The target was a PH domain-containing protein from Lactobacillales.

Target sequence: MKKNAELPDFSNVKLTSGDQMSDFCTEFGLGNGTSKKWTLKHFTLLADNLSDGEHAIFCFVGLHNYISASKHDGNFAYAITNKRILMAQQKLIGNNVQSIMVNQINDVTKKTGMLMGTLTIDTLKETFNVGVDKQTVDRISSSLNEIIYDLKNNNGTTITAASHATDEIRKYKELLDDGIITQEDFDTKKKELLGL

Starting minibinder sequence: DEEIEEILQDLRKLKEDYERMMKAGRKFKKAILAKLKADPGSKKQQAKLAQLEEEMLIIKLNYQLSKSRFERELAKARARAAQ

Predicted starting complex, target first:
């Protein structure tokens, strides 16, 4: 049975190199059925197009503009960053790099086939499909929607309750370890943060 | 040798993924054909078969392309190791 790691808390993911993005896909099974060496070339191109302060949060591989076996643009590397969806394909001759800012993304939906899944990404500029492995389409769709939602609400400094509580507990644990608060103080605050 | 081993491991994984997907495809095809035998005019089952065959075709074509790329990379790696 194939083992895939559980997806991380997206607030803890900061990928800035093609190797990191390729390794992310391998670890979480988000590039099944594709050549790792070629997808590394795509992610290297993608990483070269990151701007200052930009990092990828979630990465995957899929068939761009997927309509049928004979009508698609081939495999692309995809990353959702703290700014946009960035997509890249390193060709034998030339390359293709495209981006769509998060605030231009209307909806990410999915359709599950018998062997393949299709993501439909609706944006202000265009609507396009990405063909992926059926086993991953739910994970990709759910992750993209969560990250897009959180990024669109980021102006209010909104973070998921679980992620925020974990960060605060770490801060109070550090205070406990430094002797600034007591174990009782820590236990009380921890219960408060976990809603107990 | 490390490079060659990595390419061989990647090719093995690619083949395993392909064989898993095609096995699932053949299982679905068998089920659809059984329903069509019982109801040959079923538009629903005819549409499912067409969709399945399209999905199996894209999986096959993508595998063949990826395999060809791995085999080319393997040949290059072996040539470098022989220098």
């Amino acid at each position: 049975m194939k083992k895939n790691a559980e997806l991380p808390d997206f607030s803890n993911v900061k990928l800035t190199s093609g190797d990191q993005m390729s390794d992310f896909c391998t670890e979480f099974g988000l590039g099944n059925g594709t050549s790792k060496k070629w997808t590394l070339k795509h992610f290297t191109l993608l990483a070269d197009n990151l701007s200052d302060g930009e990092h990828a949060i979630f990465c995957f591989v899929g068939l761009h503009n997927y309509i049928s076996a004979s009508k698609h643009d081939g495999n692309f590397a995809y990353a959702i960053t703290n700014k946009r969806i960035l997509m890249a394909q390193q060709k034998l001759i030339g390359n293709n790099v495209q981006s769509i800012m998060v605030n231009q993304i209307n909806d990410v939906t999915k359709k599950t086939g018998m062997l393949m899944g299709t993501l439909t990404i609706d944006t202000l500029k265009e609507t396009f499909n990405v063909g992926v492995d059926k086993q991953t389409v739910d994970r990709i769709s759910s992750s993209l929607n969560e990250i897009i939602y959180d990024l669109k609400n980021n102006n209010g400094t909104t973070i998921t309750a679980a992620s925020h509580a974990t960060d605060e507990i770490r801060k109070y644990k550090e205070l406990l370890d430094d002797g600034i608060i007591t174990q009782e103080d820590f236990d009380t605050k921890k219960k408060e943060l976990l809603g107990l | 040798d490390e490079e060659i081993e990595e390419i061989l491991q990647d090719l093995r994984k690619l083949k395993e993924d392909y064989e898993r997907m095609m096995k699932a495809g053949r299982k679905f095809k068998k089920a659809i054909l059984a329903k069509l035998k019982a109801d040959p005019g079923s538009k629903k089952q005819q549409a499912k078969l067409a969709q399945l065959e399209e999905e199996m075709l894209i999986i096959k074509l993508n595998y063949q392309l990826s395999k060809s790329r791995f085999e080319r990379e393997l040949a290059k790696a072996r040539a470098r190791a022989a220098q």

All structures and binding outcomes described here were predicted, and no affinity measurement supported them.

The first candidate changed binder leucine 14 to lysine, at a position in helix 1 that rested against target Gly33 and Thr34. Computed binding fell sharply, and the variant could not be placed reliably on the target. Lysine probably brought a charge into a close contact where it would lose water without gaining an acidic partner.

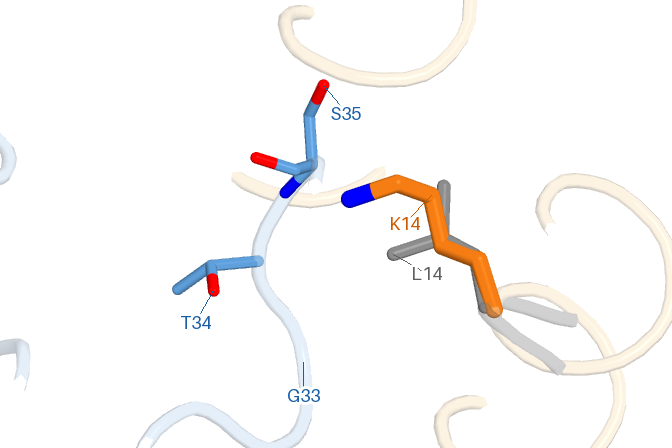
Leucine 14 to lysine, overlaid on the earlier pose beside target Gly33, Thr34 and Ser35, with the old side chain gray, the new one orange and target residues blue. These views use one predicted model apiece and draw its polar contacts as dashes; a bond that most other predictions lack is treated as absent in the text.

In helix 2, the mutation of isoleucine 58 to leucine altered a side chain packed against target Leu63, Ala69, His72 and Met116. The calculation disfavored it and gave no dependable binding geometry. Because the two residues are nonpolar isomers, the difficulty was presumably one of shape.

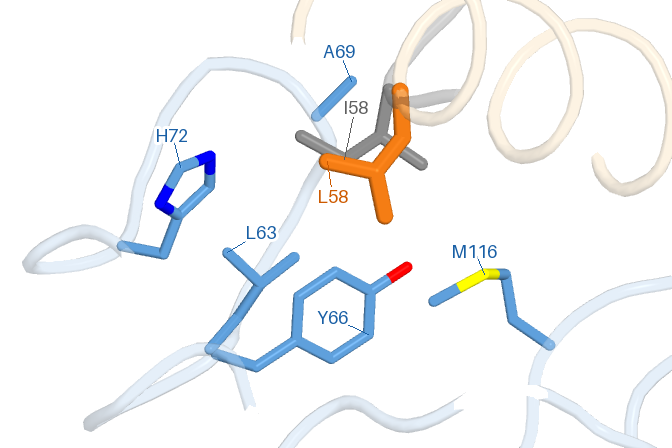
Isoleucine 58 to leucine, among target Leu63, Ala69, His72 and Met116.

Binder Asn62, in helix 2, formed hydrogen bonds with target Asn75 and the backbone of Gly33. On mutation of asparagine 62 to aspartate, computed binding went down, and the arrangement of the complex became uncertain. Aspartate has nearly the same shape but is charged and lacks the amide's hydrogen-bond donor, which this site may have required.

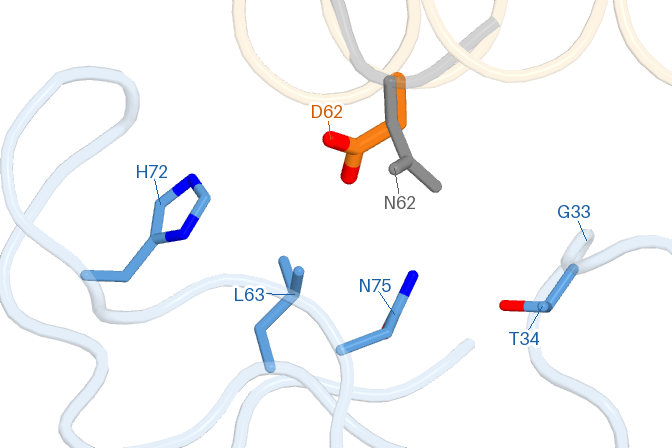
Asparagine 62 to aspartate, near target Gly33 and Asn75.

Changing arginine 20 to asparagine replaced a helix 1 residue that made a salt bridge with target Asp133 and a hydrogen bond with Gln135. This candidate was disfavored relative to the start. Its contacts could not be assigned, but a short, neutral amide could not have kept the salt bridge, a plausible cause of the decline.

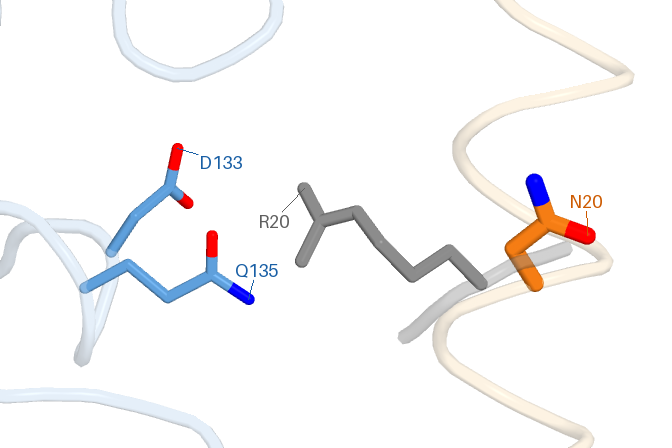
Arginine 20 to asparagine, with target Asp133 and Gln135.

One candidate combined arginine 20 to threonine, glutamate 55 to valine, isoleucine 59 to glutamate and serine 66 to histidine. While Arg20 paired with target Asp133, Glu55 in helix 2 hydrogen-bonded to the backbone of the target's Met114–Met116 loop. Binder Ile59 lay against Leu115 and Met116, and Ser66 grazed target Gly33–Ser35. Computed binding dropped steeply, with no credible complex. Losing backbone bonds and placing a charge beside nonpolar residues could both have contributed, although the effects were not separable.

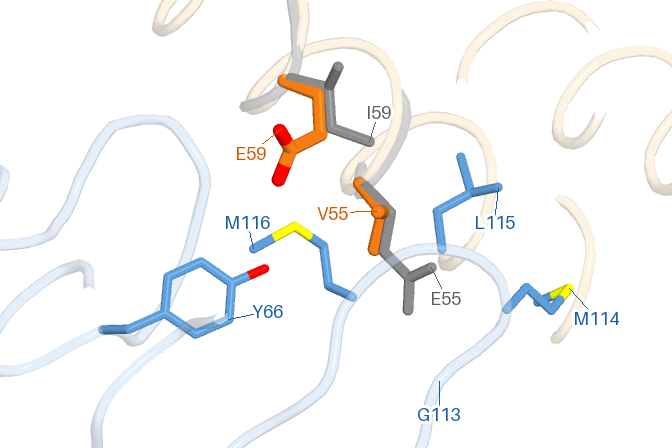
Glutamate 55 to valine and isoleucine 59 to glutamate, overlaid on the earlier pose near target Gly113–Met116.

Another brought together arginine 20 to tryptophan, lysine 48 to isoleucine, glutamate 54 to tyrosine and arginine 69 to lysine. Besides the Arg20 salt bridge, these positions supplied, respectively, a glancing contact with target Met114, contacts with Ser68 and Ala69, and packing against Trp38. The calculation strongly disfavored the set and left its placement unresolved. Bulky aromatic rings may have fitted poorly at polar contacts, but no single mutation could be blamed.

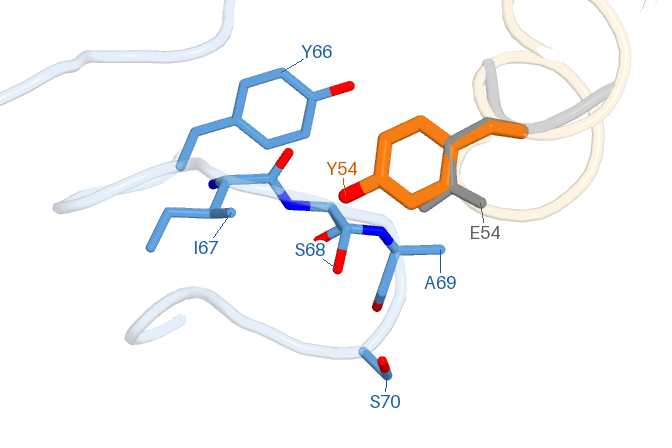
Glutamate 54 to tyrosine, overlaid on the earlier pose along target Tyr66–Ser70.

With the starting design still the current lead, isoleucine 58 to alanine shortened the side chain facing target Leu63, Ala69, His72 and Met116. Computed binding rose greatly, and the mutation was carried forward. Ala58 sat against target Tyr66 and Ala69. Taken with the leucine result, this suggested a cramped site where a methyl group let the helix settle more comfortably.

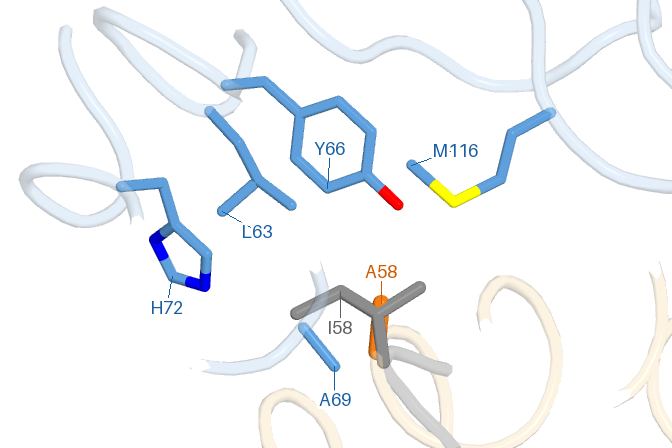
Isoleucine 58 to alanine, with target Leu63, Tyr66, Ala69, His72 and Met116.

On that background, phenylalanine 70 to threonine replaced a helix 2 ring that leaned on target Ser35. The candidate was strongly favored by the calculation and became the current lead. Thr70 kept the contact and added a hydrogen bond to Ser35. Elsewhere, binder Glu3 gained a salt bridge with target Lys37, while binder Asp10 met Ser35 and bonded to the Lys36 backbone. A small hydroxyl-bearing residue apparently suited this polar loop and may have helped helix 1 engage.

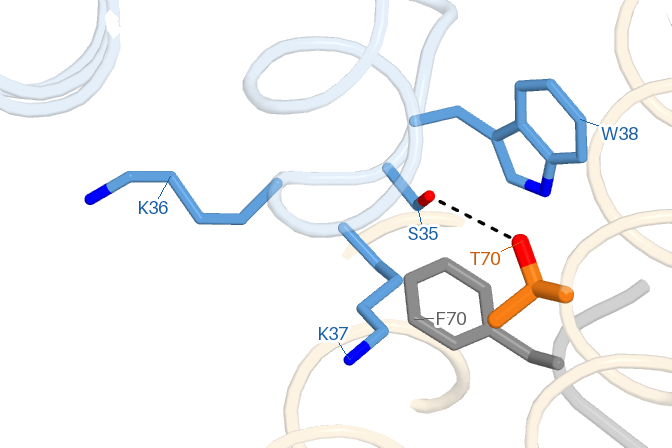
Phenylalanine 70 to threonine, beside target Ser35, Lys36, Lys37 and Trp38.

Glutamate 54 to aspartate trimmed a side chain that touched target Ser68 and Ala69 and hydrogen-bonded to the Ala69 backbone. Computed binding was essentially unchanged, so the current lead stood. Asp54 retained the hydrogen bond and the Ser68 contact, which probably explained the tolerance. Binder Met21 gained a contact with target Asp133, while some packing by binder Ala58, Leu61 and Arg72 was lost.

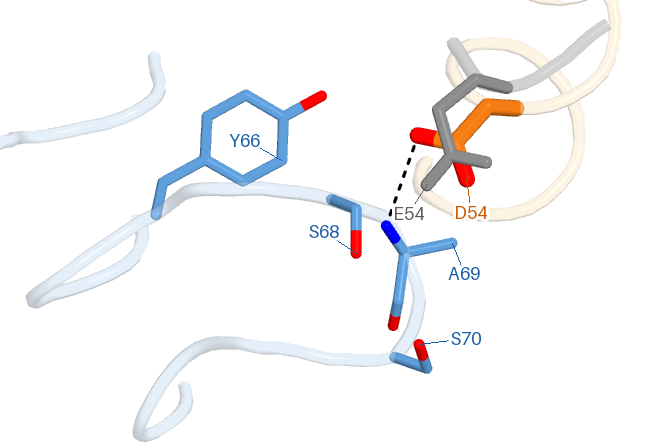
Glutamate 54 to aspartate, near target Ser68 and Ala69.

The neighboring mutation, glutamate 55 to tryptophan, replaced the residue that lay against target Gly113 and Met116 and bonded to the backbone of Met114, Leu115 and Met116. A large fall in computed binding followed, and no trustworthy pose emerged. A carboxylate can accept hydrogen bonds from successive backbone amides, whereas a bulky indole cannot, so the binder had probably lost an anchor.

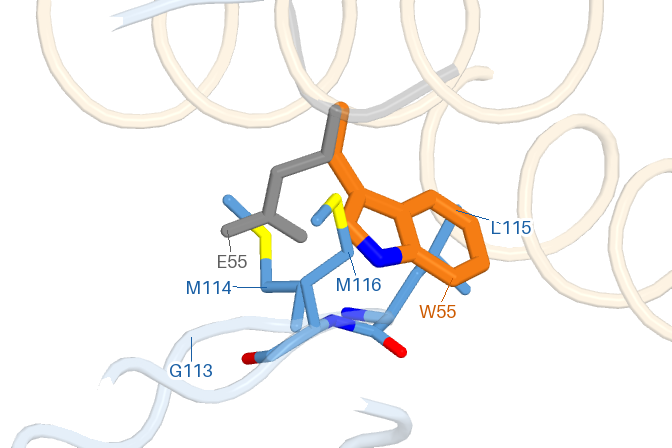
Glutamate 55 to tryptophan, overlaid on the earlier pose at target Gly113–Met116.

In the current lead, Ala58 contacted target Tyr66, Ala69 and Met116. Mutation of alanine 58 to methionine was disfavored by the calculation. Met58 reached Leu63 and His72 as well as Tyr66 and Ala69, but no longer met Met116, and binder Leu61 lost its contact with Ala69. The longer side chain may have held the helix away, consistent with a preference for a small residue here.

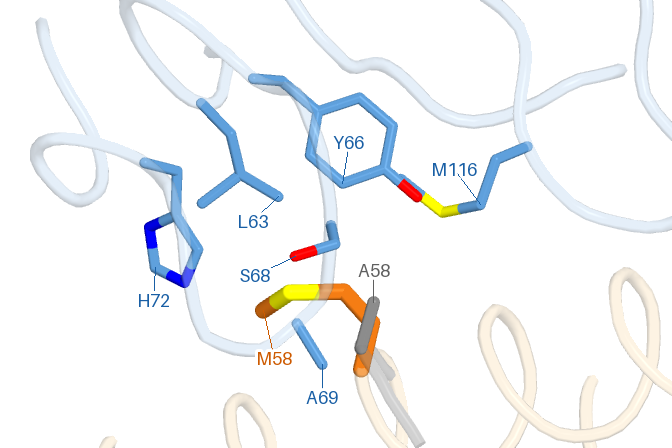
Alanine 58 to methionine, among target Leu63, Tyr66, Ala69 and His72.

Serine 66 to threonine added a methyl group to a helix 2 residue hydrogen-bonded to the target Gly33 backbone. The calculation showed no real preference, and serine was retained. Thr66 packed against target Ser35 in place of that bond, while binder Leu14 lost its own Ser35 contact. These changes may have roughly cancelled.

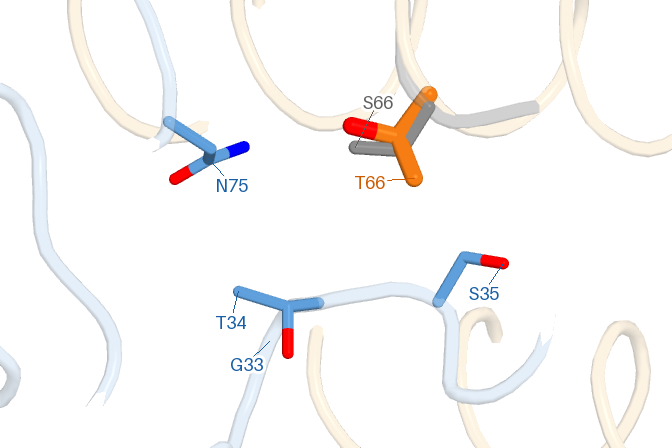
Serine 66 to threonine, near target Gly33, Thr34, Ser35 and Asn75.

The next candidate carried aspartate 10 to glutamine, lysine 13 to aspartate, glutamate 54 to aspartate and glutamate 73 to aspartate. Asp10 had bonded to the backbone of target Lys36 and Lys37, Lys13 had brushed Asn32, and Glu54 had engaged Ser68 and Ala69. Glu73 had touched target Lys37 and Trp38 and formed a salt bridge with Lys41. Computed binding stayed about level, and the set was not adopted. Gln10 kept only packing against Lys36, Asp13 had no lasting contact, Asp54 preserved its hydrogen bond, and Asp73 took over the Lys37 salt bridge from binder Glu3. The contacts did not explain why the losses cost so little.

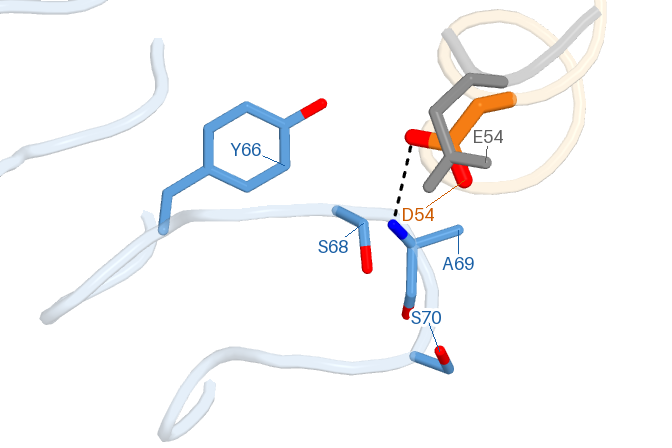
Glutamate 54 to aspartate in the combined candidate, with target Tyr66, Ser68, Ala69 and Ser70.

Phenylalanine 28 to serine removed a helix 1 ring lying against target Met114 and Leu115. This made little difference to computed binding, and the current lead was kept. Ser28 made no persistent contact with the target, implying that the ring was dispensable, perhaps because helix 2 also covered these residues.

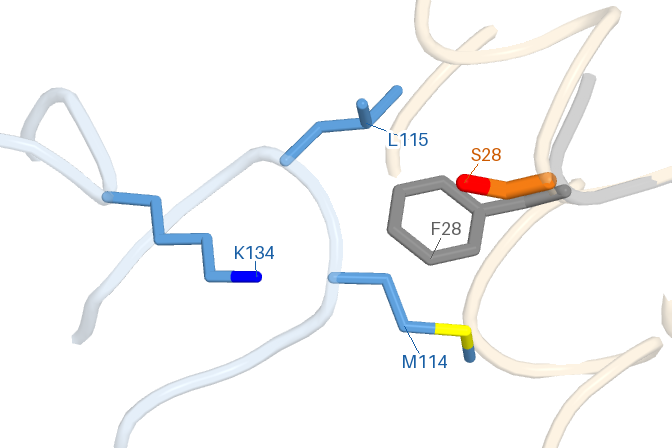
Phenylalanine 28 to serine, near target Met114, Leu115 and Lys134.

Binder Arg69 packed against target Trp38 and shared a backbone hydrogen bond with it. Arginine 69 to asparagine was neutral in the calculation and was not taken forward. Asn69 still touched Trp38, suggesting that neither the bond nor the positive charge contributed much.

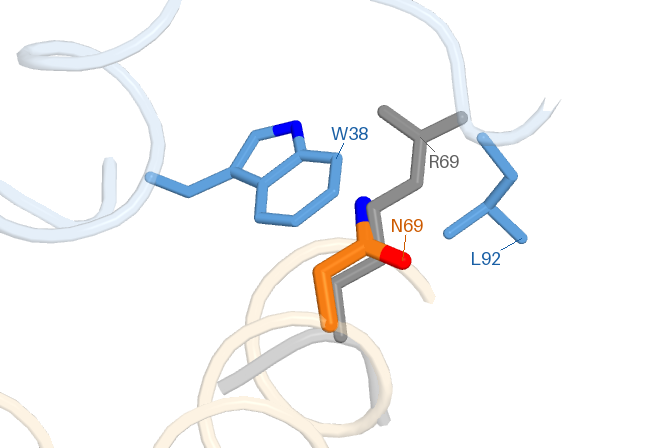
Arginine 69 to asparagine, with target Trp38 and Leu92.

Isoleucine 59 to tyrosine enlarged a helix 2 side chain resting on target Leu115 and Met116. Computed binding held steady, leaving the current lead in place. Tyr59 preserved that packing and hydrogen-bonded to target Asp133 and the Leu115 backbone. Binder Met21 and Ile32 gained contacts with the same loop as Gln51 lost one. The new bonds may only have repaid the cost of removing water from the polar groups.

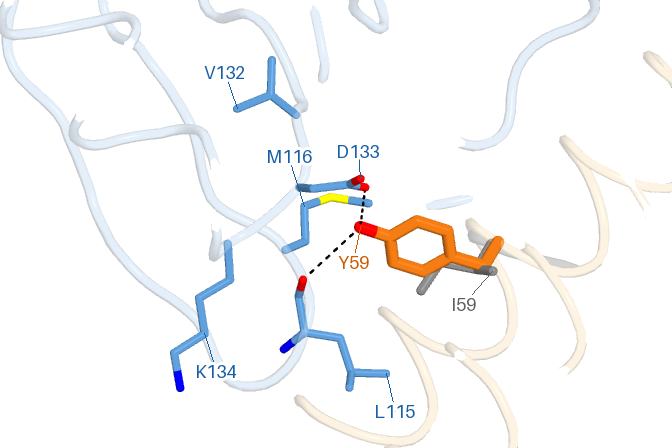
Isoleucine 59 to tyrosine, beside target Leu115, Met116 and Asp133.

A further candidate joined methionine 21 to lysine, glutamine 45 to asparagine, glutamate 54 to aspartate and glutamate 73 to aspartate. Met21, in helix 1, had only skimmed target Leu115, and Gln45 had no stable partner on the target. Glu54 had contacted Ser68 and Ala69, and Glu73 had contacted Lys37, Trp38 and Lys41. Computed binding went up, and all four mutations were kept. Lys21 formed a salt bridge with target Asp133, Asn45 stayed clear of the interface, Asp54 maintained the earlier contacts, and Asp73 touched only Lys37. Binder Arg20 and Asn62 gained hydrogen bonds to target Gln135 and the Asn32 backbone, respectively, while Thr70 lost its bond to Ser35. The new salt bridge was a plausible contributor, especially with the like-charged binder Asp17 close to Asp133, but Lys21 was never tested alone.

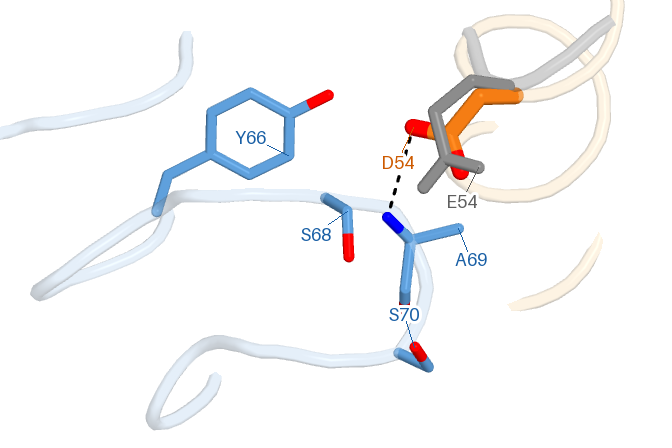
Glutamate 54 to aspartate in this combination, beside target Tyr66, Ser68, Ala69 and Ser70.

This last candidate was the best overall, with computed binding far above that of the start. It differed from the starting design in carrying Lys21, Asn45, Asp54, Ala58, Thr70 and Asp73.

Final sequence: DEEIEEILQDLRKLKEDYERKMKAGRKFKKAILAKLKADPGSKKNQAKLAQLEDEMLAIKLNYQLSKSRTERDLAKARARAAQ

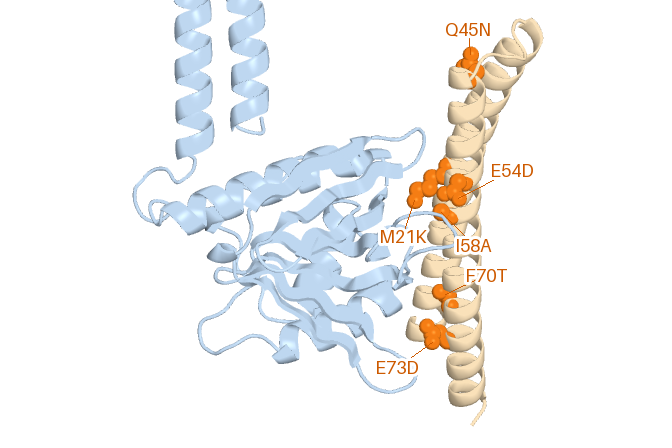
The final complex, with the target pale blue, the binder pale orange and the side chains that differed from the start as orange spheres.

Overall, the predictions favored a binder that met the target's loops with hydrogen-bonding groups and side chains of modest size. On helix 2, this meant glutamate at 55 for the backbone of target Met114–Met116, a neutral amide at 62 for Asn75, and alanine at 58 against Ala69. Threonine was much preferred to phenylalanine at 70, although its hydrogen bond did not persist. On helix 1, the predictions favored leucine at 14 against target Thr34 and arginine at 20 opposite Asp133, possibly reinforced by lysine at 21. Either acidic residue served at 54, as did isoleucine or tyrosine at 59, and positions 28, 66 and 69 tolerated the single mutations tried. The changes to avoid, on the computed evidence, were lysine at 14, a short neutral residue at 20, a bulky replacement for the carboxylate at 55, larger side chains at 58 and a negative charge at 62.